# An antibody Fv against a helix-turn-helix transcriptional regulator

The target is a helix-turn-helix transcriptional regulator from Pseudomonadota: MELLIFAHNFKQARLNAGLTQTDITKRIGISQAYVSDVERAVVDPSLTHMALLARIVGKPLHELLKPSPTLKSSPTK

The starting Fv has a heavy chain (HC) and a light chain (LC), each numbered sequentially: VH: QVQLQESGPGLVKPSETLSLTCSVSGALRDDDFMIWIRQPAGKGLEWIGRFLLGMKTIYNPSLRSRVTMSVDTSKNQFSLKLTSVTAADTAVYYCARTNPGLLVWGVIAYWGQGTLVTVSS VL: DIQMTQSPATLSASVGDRVSITCRASQSVKKFGAWYQQKPGKAPKLLIYKTSTLLSGVPSRFSGSGSGSEFTLTISSLQPDDFAIYYCQQDYIDSGTFGQGTKVEIK

The predicted pose of the binder on its target:
């Protein structure tokens, strides 16, 4: 649930900031594959990485951790 | 107020290594970039590298083969080494930091006073 | 690498004038522009980030505008304290390259 919350909110904030996944790679050296995996909720980013990603997309980290009213629940195993 | 102070030799011989240390008045933060920037006399600003604790350092591609940054969190210091220097490396060197409250990537909010390093035989 | 080009290189003006400095990027940097002021013998000081957001404590006569590949710093009524060199920076990708600087000097 928390992993899905961050993944969704980060992707939306990235798109609103006009940043591609490759742009994030160019800014901080995290691989594009890792950014994709974070957005697809395949990996659990470290606190340091979540804080950096939030900063990159211009949002406080706590906003990216808030449950979205539109987030449809799908159980993740 | 965050304060930054550069220290190191003001004179370096050609082909040797330039070494500088930045002392920070507060604890180093894992959500702030630590940055080195230089400015040759009468010229513009050139970033050298930026570092975040626990992350890979990003270097200016034009310098990346000669530059290393490091950090000592116990002393609240971060350092710069630039190898094989020439007269073209003569500049004022600044250490700098971002402000995470500005919600920006690498915009520089806090600058040291700068230190002149001269490369001369 | 993104190249940042400022114009003019030197701007001569009088106290009270409205002045503008333009920064052009070799490719779009969206709204990731910043502006710094530097006085002789001193480190630069941040004025504006995110293209148009004024840093707390910066006088309201400073403003920033633009997006994409062109950004403008405007000083609405030039004061004696404003004679300095101004630098733009892109904070979009890579190293965050700086412009070459614009010297604002007294006419």
């Amino acid at each position: 649930m928390e992993l899905l919350i961050f993944a969704h909110n980060f992707k939306q904030a990235r798109l609103n900031a006009g940043l591609t996944q490759t742009d994030i790679t160019k800014r901080i050296g995290i691989s594009q594959a890792y950014v994709s995996d974070v957005e697809r909720a395949v990996v659990d980013p470290s606190l340091t990485h979540m804080a950096l990603l939030a900063r990159i997309v211009g949002k406080p980290l706590h906003e990216l951790l808030k449950p979205s009213p539109t987030l449809k629940s799908s159980p993740t195993k | 107020q965050v304060q930054l102070q550069e220290s190191g030799p003001g004179l370096v011989k050609p082909s040797e290594t330039l070494s500088l240390t930045c002392s920070v008045s507060g604890a180093l933060r894992d959500d702030d970039f630590m940055i080195w920037i230089r400015q040759p006399a009468g010229k513009g600003l050139e970033w050298i590298g930026r570092f975040l604790l626990g992350m890979k350092t990003i270097y200016n591609p034009s310098l990346r083969s000669r530059v290393t940054m490091s950090v000592d969190t116990s002393k609240n210091q971060f350092s710069l080494k630039l190898t094989s220097v020439t007269a073209a490396d003569t500049a004022v060197y600044y250490c700098a930091r971002t402000n995470p409250g500005l919600l920006v990537w690498g915009v520089i909010a806090y600058w040291g006073q700068g230190t002149l390093v001269t490369v001369s035989s | 690498d993104i190249q940042m080009t400022q114009s003019p290189a030197t701007l001569s003006a009088s106290v009270g004038d409205r002045v503008s400095i333009t920064c052009r990027a070799s490719q779009s940097v969206k709204k990731f522009g910043a502006w710094y002021q530097q006085k002789p013998g001193k480190a630069p000081k941040l004025l504006i980030y995110k293209t148009s957001t004024l840093l707390s404590g910066v006088p309201s006569r400073f403003s920033g505008s633009g997006s994409g590949s062109e950004f403008t710093l405007t000083i609405s009524s030039l004061q004696p304290d404003d004679f300095a060199i101004y630098y733009c920076q892109q904070d979009y990708i890579d190293s965050g390259t700086f412009g070459q600087g614009t010297k604002v000097e007294i006419k």

Nothing here is measured in a lab: the structures are predicted, and each effect is judged from the computed interface.

## The CDR3 loops and their neighbours

What happens with LC Tyr92Ala? The tyrosine rests against target Leu19 and Asp23, hydrogen bonds to that aspartate, and reaches target Arg27 through its backbone. Predicted binding is far weaker, and the Fv can no longer be placed reliably. Alanine has a backbone too, so the loss probably lies in the ring and its hydroxyl.

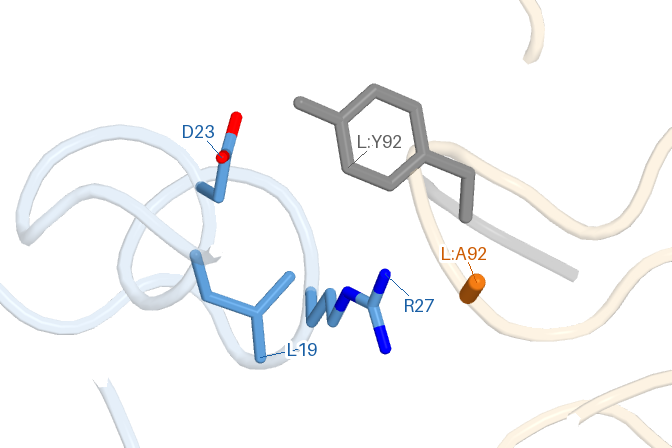
LC Tyr92Ala is shown with the old side chain in gray, the new one in orange, and target Leu19, Asp23 and Arg27 in blue. Throughout, dashed lines are the polar contacts of just the one model drawn; a bond that most other predictions lack is treated as absent in the text.

How about HC Val104Thr, where the valine's backbone hydrogen bonds to target Arg55? This mutant ranks about the same and is not carried forward. Threonine keeps the bond, as one might expect when a side chain of similar shape sits on the same backbone.

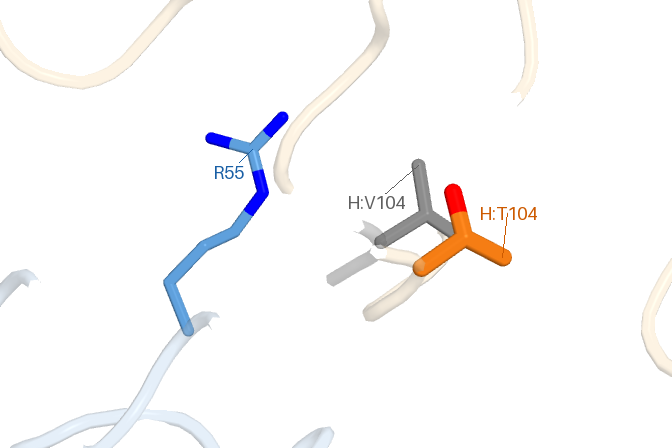
HC Val104Thr appears beside target Arg55.

What if HC Leu103Ser is paired with LC Asp94Leu? The original leucine lies against target Gly58, Lys59 and Pro60, while the aspartate shares a backbone-to-backbone hydrogen bond with target Lys26. The pair ranks worse than the starting design. Its placement is uncertain, and although serine offers that target loop less hydrophobic surface, either mutation could be responsible.

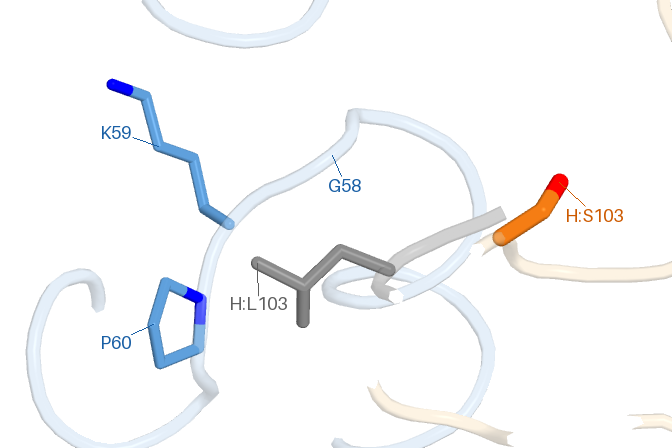
HC Leu103Ser is laid onto the earlier design's pose, near target Gly58, Lys59 and Pro60.

How do HC Ile58Ala and LC Asp91Tyr fare together? The isoleucine touches target Ile28, and the aspartate's backbone bonds to target Arg27. Predicted affinity decreases sharply, with no dependable complex to inspect. Alanine may give up hydrophobic contact, while tyrosine puts neutral bulk in place of a negative charge near an arginine.

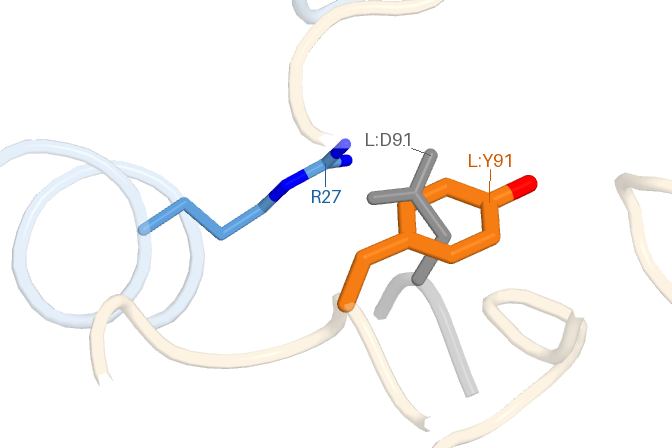
LC Asp91Tyr is drawn with target Arg27.

## Around target Leu19 and Asp23

What comes of LC Phe32Tyr with LC Tyr92Gln? Both original rings contact target Leu19, and the tyrosine also engages target Asp23 and Arg27. The mutant ranks far worse, and its binding geometry is unresolved. Glutamine can hydrogen bond but lacks a broad aromatic face, which would fit the alanine result, though the added hydroxyl at LC 32 may also matter.

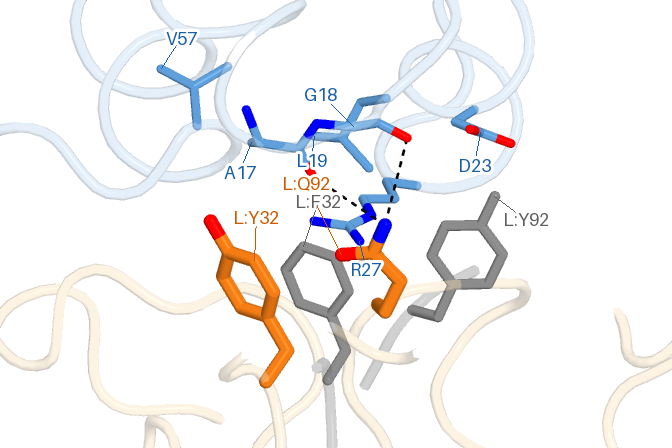
LC Tyr92Gln and LC Phe32Tyr appear among target residues including Leu19, Asp23 and Arg27.

And if CDR-L1 takes both LC Lys30Gly and LC Phe32Leu? The lysine forms a salt bridge with target Asp23, touches target Gly18 and bonds to its backbone; the phenylalanine covers target Leu19. Predicted binding becomes much weaker. No trustworthy arrangement emerges, but glycine cannot supply a salt bridge, and leucine may cover less of the target than the ring does.

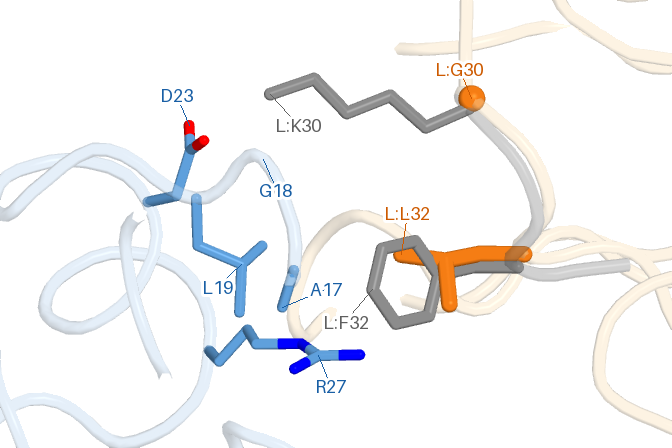
LC Phe32Leu and LC Lys30Gly are overlaid on the earlier design's pose, near target Gly18, Leu19 and Asp23.

What would you expect from HC Leu103Asn plus LC Phe32Ile? The leucine meets the target loop from Gly58 to Pro60, and the phenylalanine meets target Leu19. There is a large decrease in predicted affinity, and the new contacts cannot be read reliably. A polar amide may suit the loop poorly, or branched isoleucine may fail to replace a flat ring.

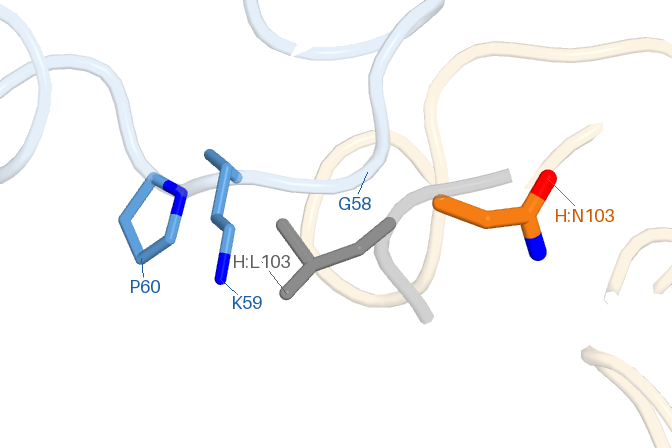
HC Leu103Asn is shown against target Gly58, Lys59 and Pro60.

What does LC Ile93His do on its own? The isoleucine lies along target Asp23 and Lys26. This mutant ranks far below the starting design, and the prediction settles on no clear complex. Even charged residues have carbon-rich stems, and a branched hydrocarbon plausibly fits against them better than a polar ring.

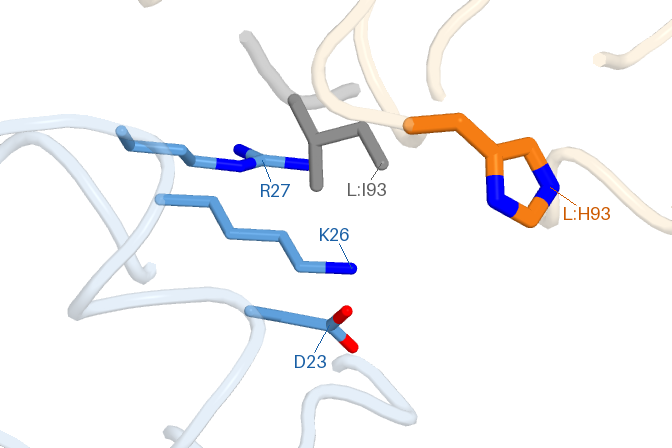
LC Ile93His appears with target Asp23, Lys26 and Arg27.

How does LC Tyr92Arg fare alongside LC Asp94Trp? The tyrosine contacts target Leu19, Asp23 and Arg27, and the aspartate pairs its backbone with that of target Lys26. Predicted binding is far weaker, with the docking left in doubt. Arginine could in principle pair with target Asp23, but any such gain seems outweighed by the lost ring, the bulky tryptophan, or both.

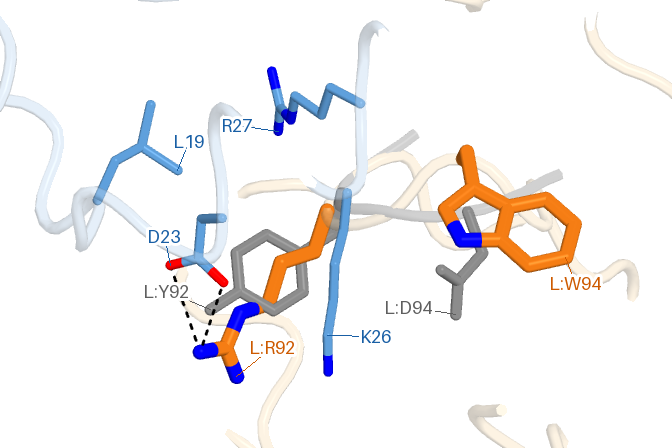
LC Tyr92Arg and LC Asp94Trp are drawn with target Leu19, Asp23, Lys26 and Arg27.

## Around target Arg55, Leu52 and Ile28

What follows from HC Asp31Glu with LC Asp91Tyr? Each aspartate uses its backbone to bond to an arginine, the first to target Arg55 and the second to target Arg27. The combination ranks much worse, so the starting design remains the best design so far. No reliable structure explains why. Glutamate preserves the charge, making the tyrosine the likelier cause, but this pair cannot establish that.

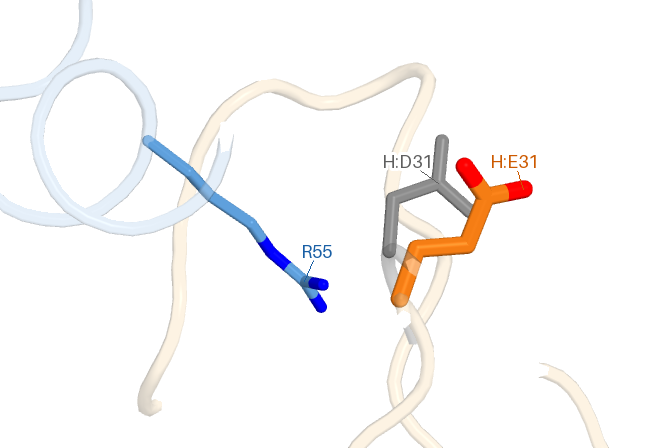
HC Asp31Glu is shown beside target Arg55.

What about HC Gly54Ile together with HC Trp105Phe? The glycine has no consistent contact with the target, while the tryptophan sits against target Arg27, Ile28 and Ile56. Predicted affinity increases, and both mutations are carried forward.

HC Ile54 now reaches Ala51 and Leu52 on a target helix. HC Phe105 stays against target Arg27 and Ile56 and adds a backbone hydrogen bond to target Arg55, while HC Phe33 gains contact with target Ile56. The isoleucine may cover unused hydrophobic surface, and the smaller ring may let its loop settle differently, but neither can take the credit alone.

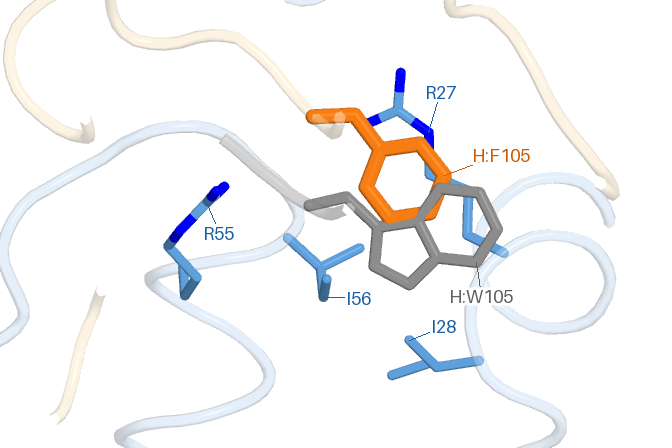
HC Trp105Phe appears among target Arg27, Ile28, Arg55 and Ile56.

On this new background, what does HC Met55Tyr do? The methionine touches target Ile28 and Leu52. The mutant ranks better and becomes the best design so far. Tyrosine retains both contacts and adds a hydrogen bond to the backbone of target Ile28. It probably suits the site by combining a hydrophobic face with the ability to satisfy a polar group.

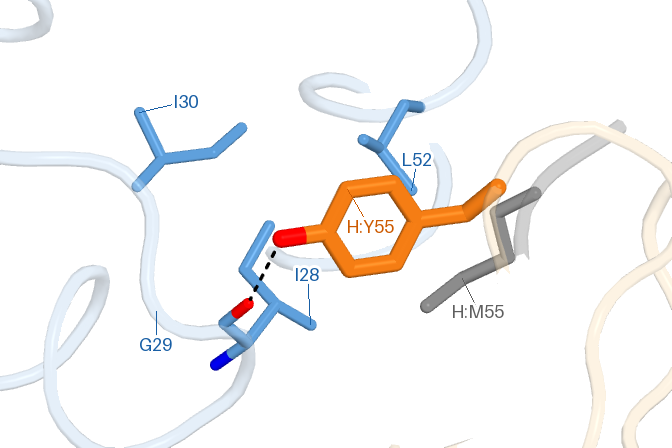
HC Met55Tyr is drawn with target Ile28, Gly29, Ile30 and Leu52.

How do HC Asp31Gln and HC Pro100Glu compare with that design? The aspartate's backbone bonds to target Arg55, which the proline only grazes. Predicted binding is stronger, and both mutations are kept. Glutamine makes the same backbone bond and glutamate makes similarly faint contact, so the contacts do not explain the gain. In particular, no new salt bridge appears.

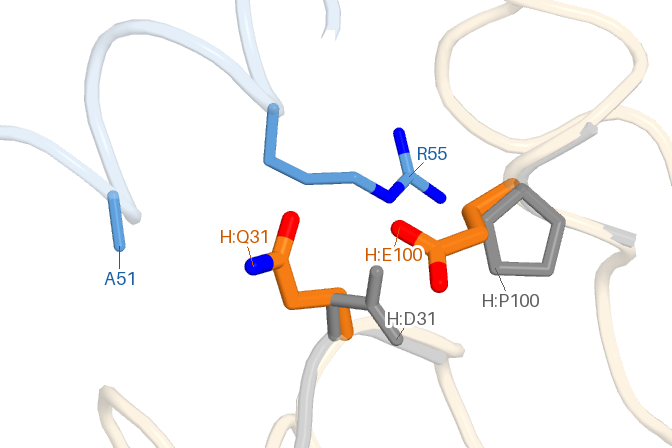
HC Asp31Gln and HC Pro100Glu are shown near target Ala51 and Arg55.

## Around target Arg27

What happens when CDR-H2 takes HC Arg50Asp and HC Tyr55Val? The arginine bonds to the backbone of target Arg27; the tyrosine bonds to that of target Ile28 and leans on target Ile28 and Leu52. Predicted affinity falls steeply against the best design so far.

HC Asp50 makes no lasting contact, and HC Val55 touches target Ile30 instead. HC Ile54 trades target Ala51 for His49, HC Phe33 loses its contact with target Arg55, and HC Phe105 loses its bond to that arginine. The shorter side chains probably cannot reach the old partners, letting the interface shift.

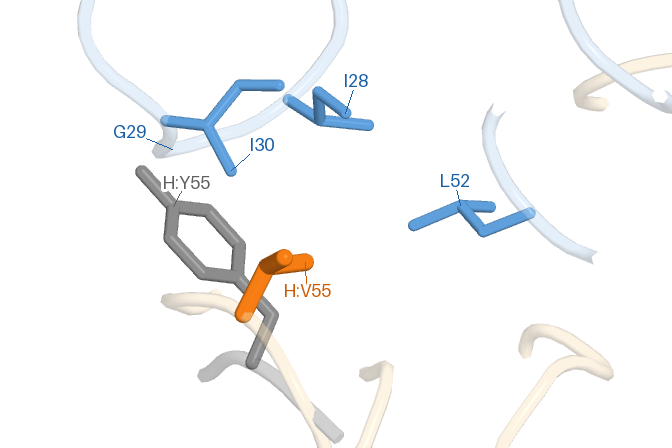
HC Tyr55Val is shown with the old binder laid onto the new pose, beside target Ile28, Gly29, Ile30 and Leu52.

What does LC Asp91Tyr do by itself, given that the aspartate bonds to target Arg27 through its backbone? It ranks far worse. Tyrosine only brushes the arginine, which gains a bond to the backbone of HC Phe105. Meanwhile, HC Tyr55 loses its hydrogen bond to target Ile28, and HC Phe33 and HC Ile54 lose contact with target Arg55 and Ala51, respectively.

The added bulk or lost charge apparently disturbs both chains, and may also account for the two earlier mutants carrying this mutation. A backbone contact does not mean that the side chain is free to change.

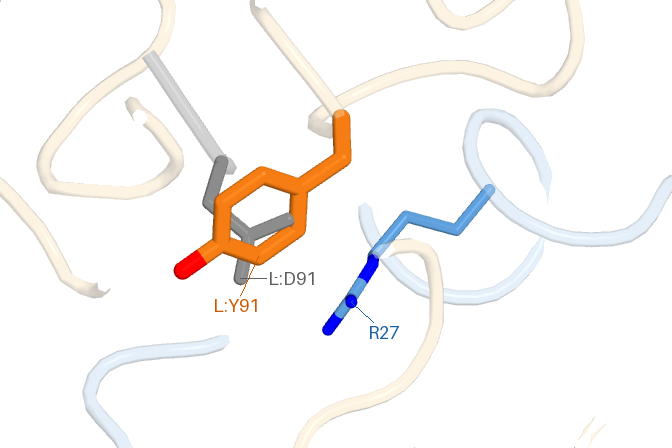
LC Asp91Tyr appears next to target Arg27.

What about LC Tyr92Ala combined with LC Asp94Ser? The tyrosine still engages target Leu19, Asp23 and Arg27, and the aspartate has its backbone bond with target Lys26. Predicted binding is much weaker, and neither mutation is kept.

Serine preserves the backbone bond, but alanine merely skims target Asp23, Lys26 and Arg27. Although LC Asp91 gains a salt bridge with target Arg27, HC Ile54 comes away from target Ala51 and Leu52. The missing tyrosine is the likely cause, since its removal alone is so costly in the starting design.

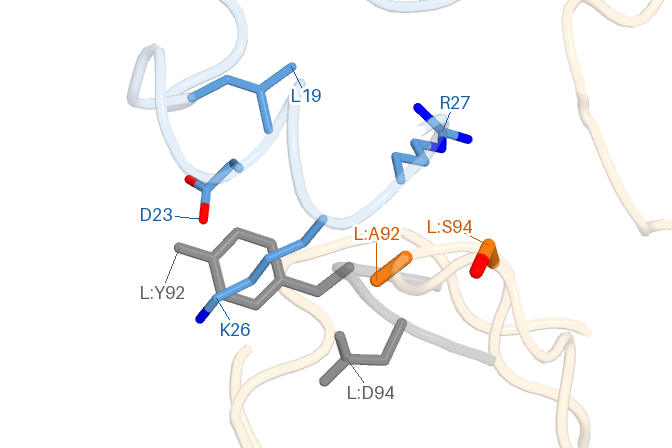
LC Tyr92Ala and LC Asp94Ser are drawn with target Leu19, Asp23, Lys26 and Arg27.

## The whole interface

The best design overall carries HC Asp31Gln, Gly54Ile, Met55Tyr, Pro100Glu and Trp105Phe, with the LC unchanged. It ranks far better than the start, and its interface is predicted with moderate confidence.

Its sequence is: VH: QVQLQESGPGLVKPSETLSLTCSVSGALRDQDFMIWIRQPAGKGLEWIGRFLLIYKTIYNPSLRSRVTMSVDTSKNQFSLKLTSVTAADTAVYYCARTNEGLLVFGVIAYWGQGTLVTVSS VL: DIQMTQSPATLSASVGDRVSITCRASQSVKKFGAWYQQKPGKAPKLLIYKTSTLLSGVPSRFSGSGSGSEFTLTISSLQPDDFAIYYCQQDYIDSGTFGQGTKVEIK

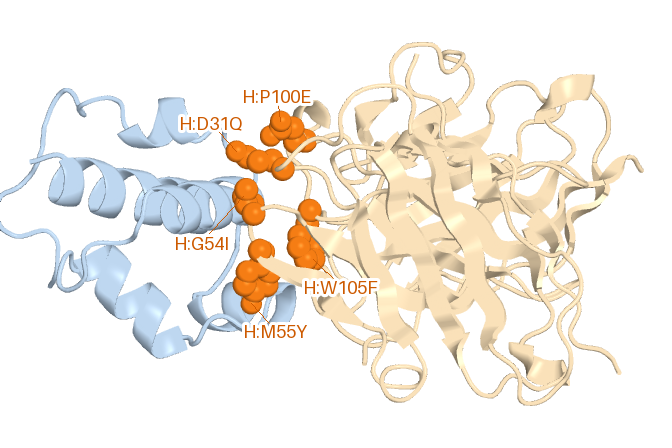
The final complex shows the target in pale blue and the binder in pale orange, with the mutated side chains as orange spheres.

So what does this target want from a binder? On the LC, the predictions favor Tyr92, whose ring and hydroxyl suit target Leu19 and Asp23, flanked by small, acidic Asp91 and hydrophobic Ile93. They also support keeping positive LC Lys30 and HC Arg50, aromatic LC Phe32, and hydrophobic HC Ile58 and Leu103, though these are changed only in pairs.

On the HC, they favor covering target Ile28, Ala51, Leu52 and Ile56 with hydrophobic side chains: Tyr55, which also hydrogen bonds, and the combination of Ile54 and Phe105. Target Arg55 is held largely by backbone bonds, from HC 31, 104 and 105, and HC 104 accepts valine or threonine. The changes they most clearly disfavor are removing the ring at LC 92, introducing tyrosine at LC 91 or histidine at LC 93, and putting short aspartate and valine side chains at HC 50 and 55 together.